The target is a C_GCAxxG_C_C family protein from Desulfuromonadales.

Target sequence: MPESATVAEKAGMLFASGHNCTQAVFVATTGEEDPRILKMAEAFGGGIGGAKCLCGAVTGGVMALSIKDRGHLAARLVEEFKQNHRATCCAALSKSFRWNSREHRENCRRITQETAALTARLLQE

Starting minibinder: SSEMLDKSSQKIINMLKSIMKAIKKAMKEEEDEEYKKEFKKSVEKFKEIMQKFLKLLLEEEKQ

The predicted pose of the binder on its target:
Amino acid sequence: MPESATVAEKAGMLFASGHNCTQAVFVATTGEEDPRILKMAEAFGGGIGGAKCLCGAVTGGVMALSIKDRGHLAARLVEEFKQNHRATCCAALSKSFRWNSREHRENCRRITQETAALTARLLQE
Amino acid sequence: SSEMLDKSSQKIINMLKSIMKAIKKAMKEEEDEEYKKEFKKSVEKFKEIMQKFLKLLLEEEKQ
């Protein structure tokens, strides 16, 4: 991964390489690759346990804030995410796309990049 | 105090607590009843995932 890439670009590349949105946001914003954390994050892509809520990218951001001792900002991440995307549930965010289509994945990649950037900004406050 | 858990395991537990709080906040603020039902399913699924993962962490610490 190029060291000059933005956090959003890193998250998008991680997503494209086979990580789910939770893993991509978490790794791009923290650099942490603890296999226990990544295994846990596998359950959150596409919504928690397949329930399609909460967005896995937001979950990854919450995890990143927590591990960096900024857990008190998790509520703000959720609020700003909802302000930007008008929903926090995968079903709502992807309602225009067939589930698992290329368009669905492209929308998820965009959301993953945007969430990583938002999370990174909150990590710097 | 959980003296049987190391620092990295405690950070993972704190992550799980933060995720649950985020789910509940999103659910409480959701106005659409269909999506609120989906969040309720997510809470139940997350509890299952949390219990299984916490069990694995404790078993790992006993080695």

All structures and binding effects described here come from computation, and none has been measured.

## Variant 1

S8V + L16Q leaves predicted affinity about level, so the starting sequence remains the working design. In the binder's first helix, V8 trades serine's hydrogen bond to target R36 for packing against D34, R36 and I37, while binder D6 picks up a salt bridge to R36. Q16 touches target M40 just as leucine does. The exchanges may simply balance.

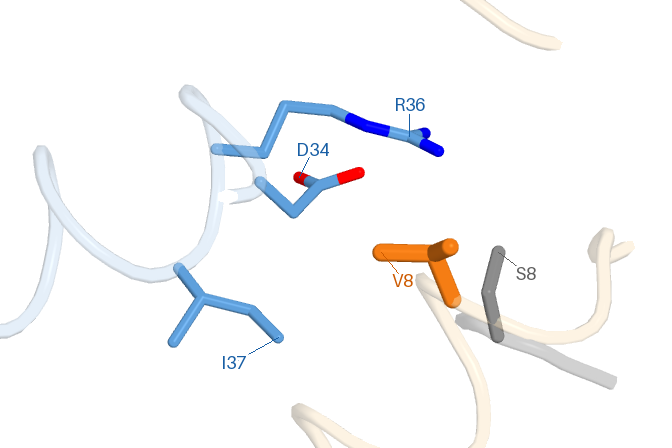
S8V beside target D34, R36 and I37, with the old side chain gray, the new one orange and target residues blue. Throughout, dashed lines are the polar contacts of just the one model drawn; only those that persist from model to model count as bonds in the text.

## Variant 2

With M15A + L16M + E29M + L57F, predicted affinity holds steady and nothing is kept. A15 gives up methionine's packing on target F26, I37, M63 and I67. M29 removes a negative charge near target E79, which may compensate, while M16 and F57 keep their predecessors' partners.

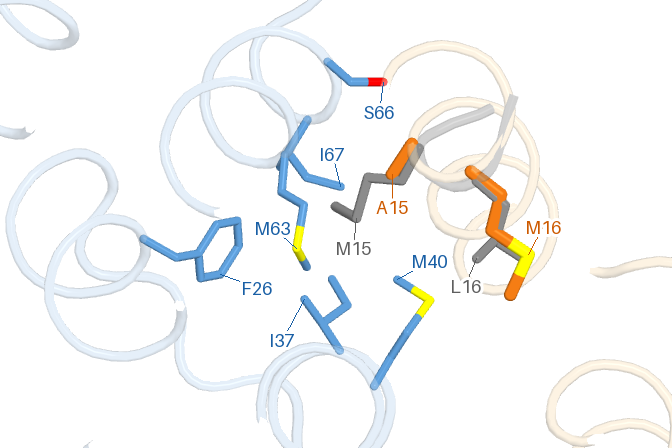
M15A and L16M with target F26, I37, M40, M63, S66 and I67.

## Variant 3

Predicted affinity falls with I12L + M15F. L12 keeps the same target partners. F15 adds packing on target M40 and S66 but loses the backbone hydrogen bond to S66, and farther along, binder K25 loses its salt bridge to target E79. A rigid ring may fit this hydrophobic patch less easily than flexible methionine.

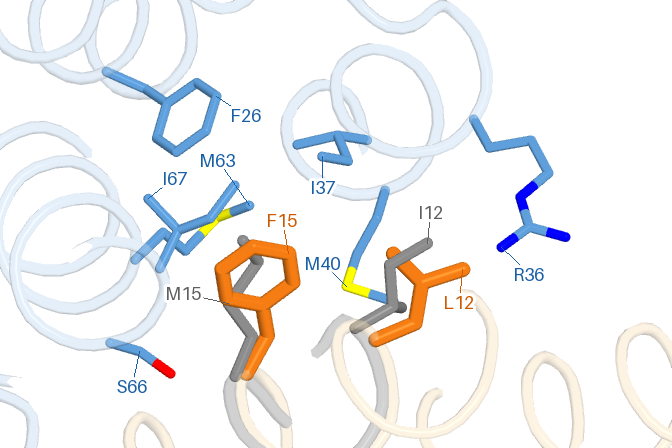
M15F and I12L amid target F26, R36, I37, M40, M63, S66 and I67.

## Variant 4

K25F + S42A + F53W raises predicted affinity and becomes the working design. F25 gives up the salt bridge to target E79 but lies across A75, V78 and E79. In the second helix, A42 exchanges a hydrogen bond to the target's C53 backbone for packing on I48. W53 extends beyond target M40 to R36 and K39, whose long aliphatic stems suit a broad ring. Burying more nonpolar surface is a plausible common theme.

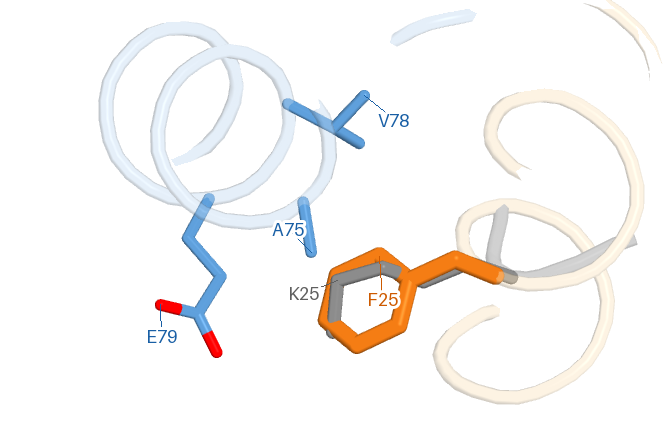
K25F next to target A75, V78 and E79.

## Variant 5

For S18H + K45E, predicted affinity rises, and both mutations carry forward. The old side chains only graze the target. H18 is long enough to hydrogen bond with target S66 and pack on G71, and E45 rests against target I48. Binder E38 and K41 also gain hydrogen bonds to the target backbone at K52 and G50, so the benefit could come from either helix.

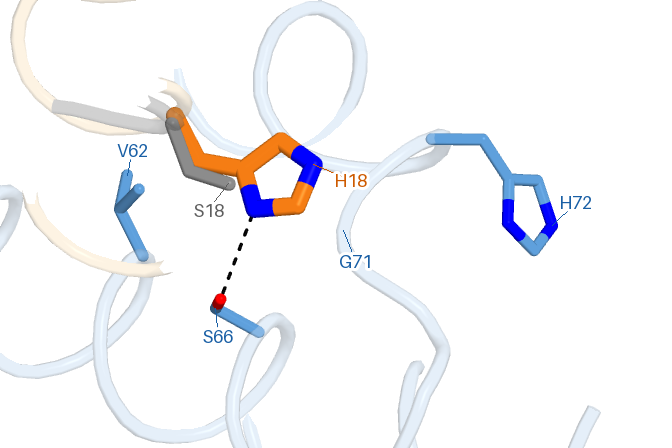
S18H near target V62, S66, G71 and H72.

## Variant 6

S8H + E29Y + A42P sends predicted affinity sharply down. Locally there are gains: H8 hydrogen bonds to target D34, Y29 packs on E79, and P42 adds A51. But proline lacks the backbone NH that a helix needs, making it the likeliest culprit. Distortion would fit the loss of binder Y35's contact with target A91 and E38's bond to K52.

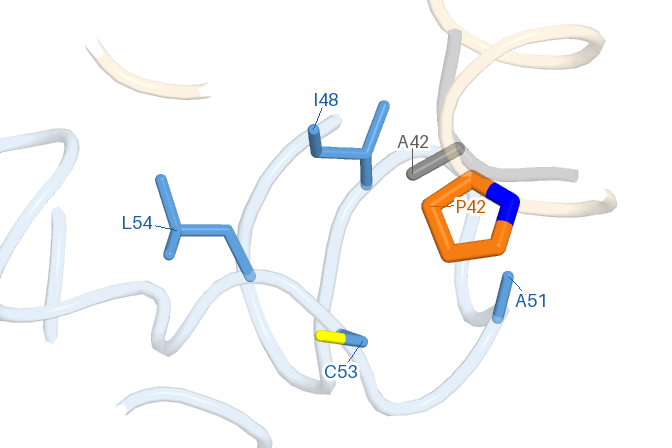
A42P with target I48, A51, C53 and L54.

## Variant 7

Predicted affinity barely moves with I23L + E38L + F39V + K41L, and the working design stays. L23 preserves packing on target I48 and L54. L38 and L41 lose the hydrogen bonds to the target backbone, and V39 retains only C53 from phenylalanine's patch of C53, L54, T88 and C89. Those interactions appear dispensable here, unless the new leucines compensate in some way the contacts don't show.

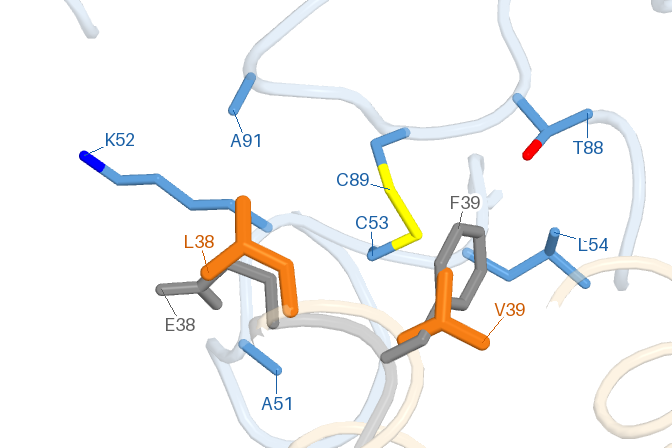
E38L and F39V facing target A51, K52, C53, L54, T88, C89 and A91.

## Variant 8

M15Q + A22R brings a large fall in predicted affinity. The binder adopts a different pose, in which neither new residue holds a stable contact. Methionine's hydrophobic packing is gone, and a long, charged arginine replaces an alanine that sits against target V62. Crowding at position 22 could force the move, although this pair cannot separate the two effects.

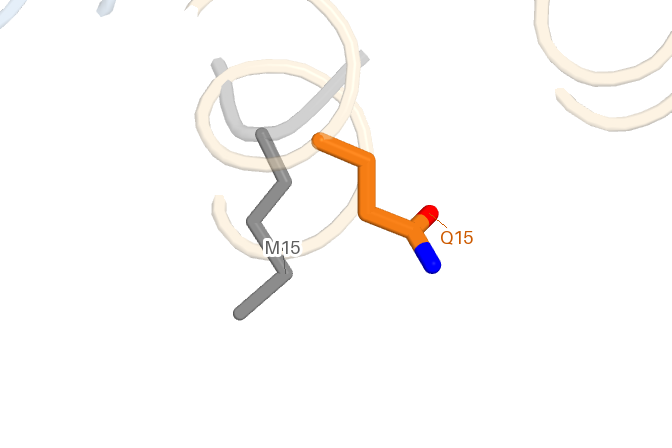
M15Q, with the old binder overlaid on the new pose and no target residue close enough to draw.

## Variant 9

F25I + A42L + F46A lowers predicted affinity. I25 keeps target A75 and V78 but no longer packs on E79, and A46 cannot reach the F44 and I48 that phenylalanine covers. L42 reaches target L54 while binder I23 loses it. Removing two rings and adding bulk at a close approach probably worsens the fit.

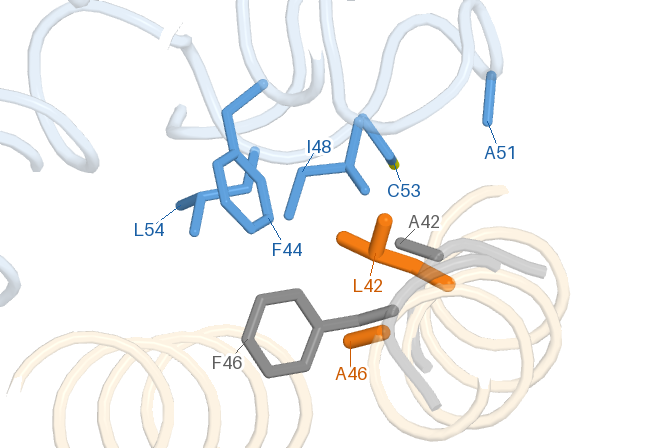
A42L and F46A alongside target F44, I48, A51, C53 and L54.

## Variant 10

With E38D + L57N, predicted affinity falls. The shorter D38 still touches target C53 but loses K52, and binder K41's hydrogen bond to G50 disappears too. N57 gains a hydrogen bond to target R36. Variant 7 sheds the same backbone bonds without a penalty, so the cost may instead come from a carboxylate held close to the interface, or from the two new residues' weaker preference for helices.

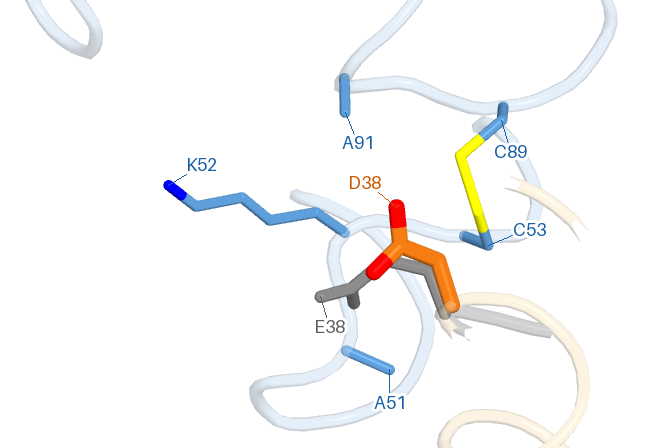
E38D beside target A51, K52, C53, C89 and A91.

## Variant 11

Predicted affinity drops for A22G + E30Y + F39Y + E60L. G22 loses target V62 and may loosen the first helix, while L60 forfeits the salt bridge to target R36. Y39 hydrogen bonds to target T88 but leaves L54, and Y30, in the binder's loop, finds no lasting partner. Several of these losses could contribute.

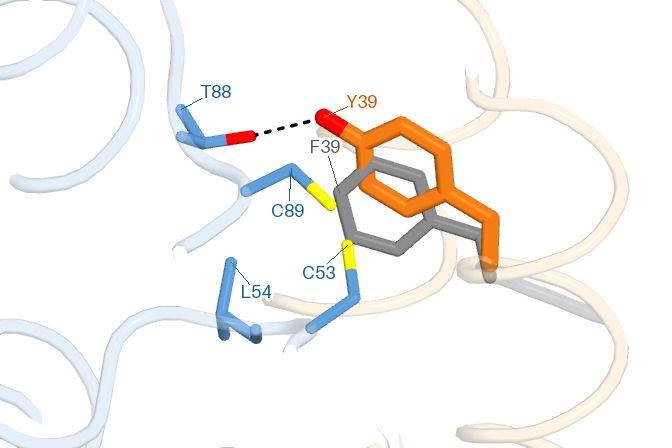
F39Y among target C53, L54, T88 and C89.

## Variant 12

K11A + H18L + A26D + E38D makes predicted affinity fall steeply. No reliable pose emerges, so the new contacts are unknown. The mutations remove the lysine that packs on target I67 and the histidine that bonds to S66, and shorten residue 38. D26 also introduces a charge near hydrophobic target L54 and V78, where shedding its water would likely be costly.

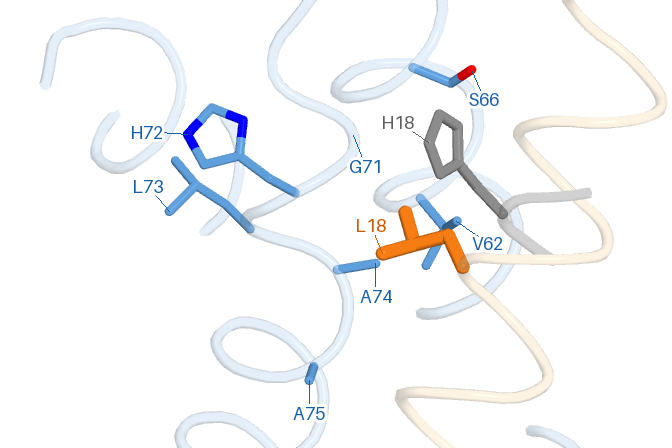
H18L, with the variant overlaid on the earlier pose, near target V62, S66, G71, H72, L73, A74 and A75.

## Variant 13

S9E + A26I produces a large drop in predicted affinity. E9 turns a hydrogen bond with target R36 into a salt bridge, and I26 packs on target L54 and V78, which alanine only skims. Both look attractive, yet binder I23, E29 and Y35 lose their contacts with target L54, K82 and A91, respectively. The branched isoleucine may act as a wedge.

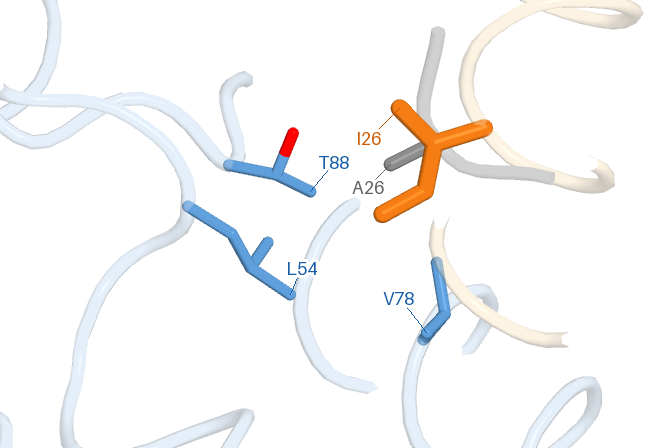
A26I with target L54, V78 and T88.

## Variant 14

M15Q + Y35D + E38R + F46H lifts predicted affinity, making this the working design. Q15 gives up target F26, I37 and I67 but still packs on M40 and M63, and its amide hydrogen bonds to the M63 backbone. Glutamine can evidently fit here, which points to A22R as the likelier problem in variant 8.

H46 keeps a ring against target F44 and I48. R38 loses target K52 but packs on C53 and A91, while D35 retains only C89, giving up tyrosine's A91 and A92. No single mutation can be credited with the rise.

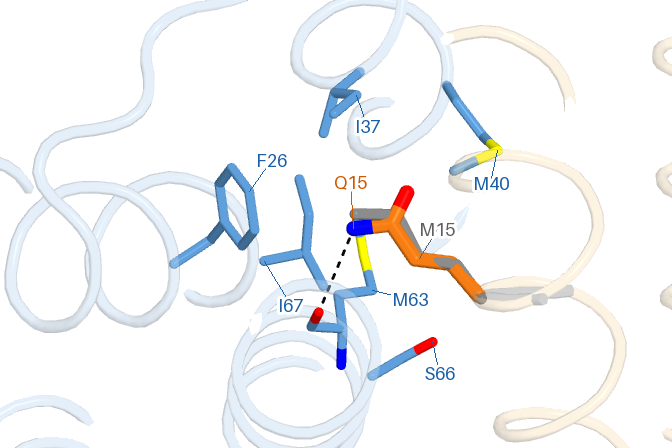
M15Q amid target F26, I37, M40, M63, S66 and I67.

## Variant 15

Predicted affinity falls heavily with E30Y + H46R + W53H. R46 leaves target I48 and bonds to the A43 backbone, H53 bonds to the R36 backbone but loses M40, and Y30 reaches C53. The pose shifts, and binder I12, Q15 and I19 each lose some packing. The new hydrogen bonds seem a poor trade for covering the target's hydrophobic surface.

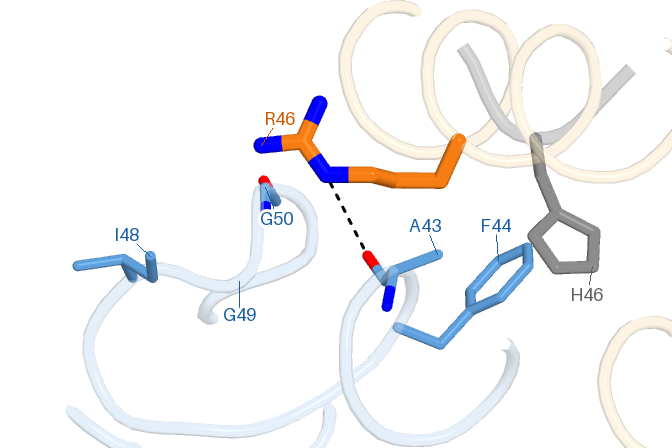
H46R, with the old binder overlaid on the new pose, near target A43, F44, I48, G49 and G50.

## Variant 16

K11S + Q15I + R38D reduces predicted affinity. S11 is too short for target I67. I15 reaches target I37 but cannot make glutamine's hydrogen bond to the M63 backbone, and D38 loses A91. Aspartate at 38 again accompanies a fall, though always alongside other mutations.

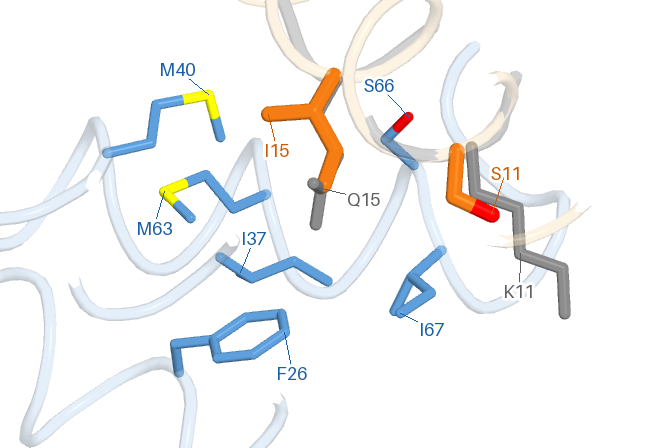
Q15I and K11S with target F26, I37, M40, M63, S66 and I67.

## Variant 17

I23L + L56I leaves predicted affinity essentially unchanged and is not adopted. L23 packs on target I48 as isoleucine does, and neither residue at 56 engages the target consistently. Together with variant 7, this suggests that position 23 accepts either isomer.

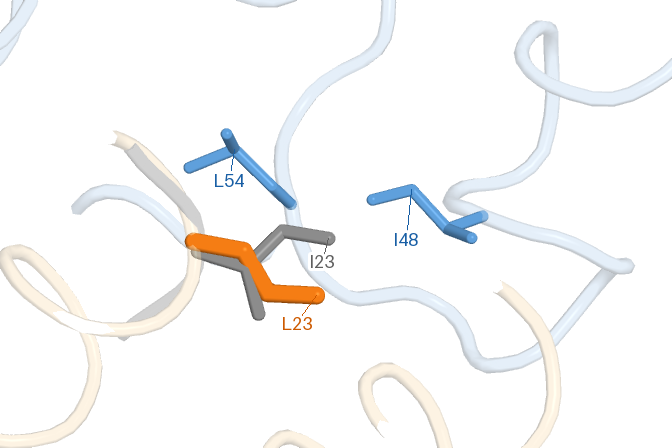
I23L next to target I48 and L54.

## Variant 18

With K11M + N14I + L16G + E30K, predicted affinity falls a long way. M11 keeps target I67, and positions 14 and 30 remain marginal. G16 loses target M40, as does neighbouring binder Q15. Glutamine and methionine are both tolerated at 16 in earlier variants, so the likely problem is losing the side chain altogether, leaving a gap and a floppier helix.

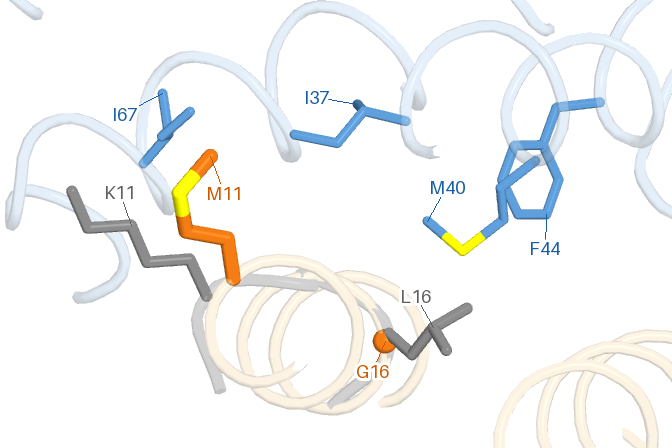
K11M and L16G near target I37, M40, F44 and I67.

## Variant 19

D35Y + A42W cuts predicted affinity sharply. Y35 moves its contact from target C89 to A92. W42 adds target A51 and C53, but binder R38, K41 and E45 lose C53, A51 and I48, respectively. Since earlier working designs carry Y35, the better explanation is probably that tryptophan crowds its neighbours off the target loop.

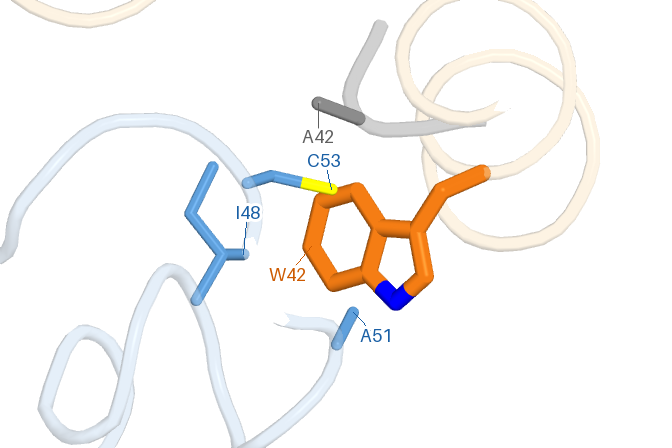
A42W against target I48, A51 and C53.

## What the predictions favor

The best design is variant 14, with predicted affinity far above the start. It carries M15Q + S18H + K25F + Y35D + E38R + S42A + K45E + F46H + F53W.

Final sequence: SSEMLDKSSQKIINQLKHIMKAIKFAMKEEEDEEDKKRFKKAVEEHKEIMQKWLKLLLEEEKQ

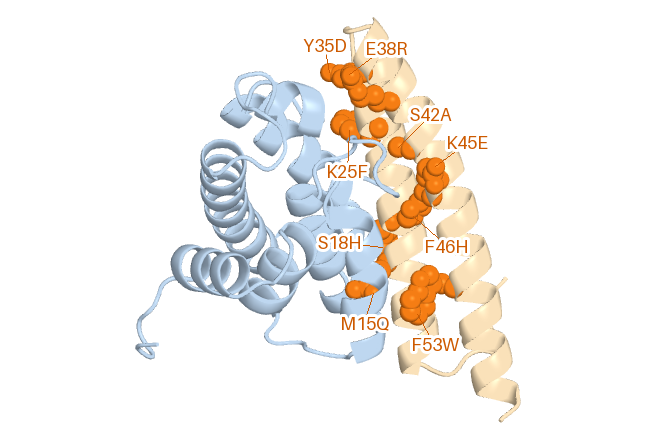
The final complex, with the target pale blue, the binder pale orange and side chains that differ from the start as orange spheres.

Because the mutations come in groups, preferences at individual positions are inferences. On the first helix, the predictions favor aliphatic I12 and I19 and a substantial side chain at 16, covering target I37, M40, F44 and M63. Position 23 takes isoleucine or leucine against target I48, and a ring at 25 suits A75 and V78. Q15 and H18 combine packing with hydrogen bonds to the target's M63 backbone and S66, while a long residue at 11 reaches I67.

On the second helix, they favor tryptophan at 53 over target R36, K39 and M40, a ring at 46 on F44 and I48, and a longer side chain than aspartate at 38, beside C53. E45 rests on target I48, and E60 supplies a salt bridge to R36.

Positions 22, 26 and 42 appear best left as alanine, since larger residues there accompany lower predicted affinity even when they add contacts. The predictions also argue against glycine or proline within the helices, and against giving up hydrophobic coverage at 46 and 53 for extra hydrogen bonds.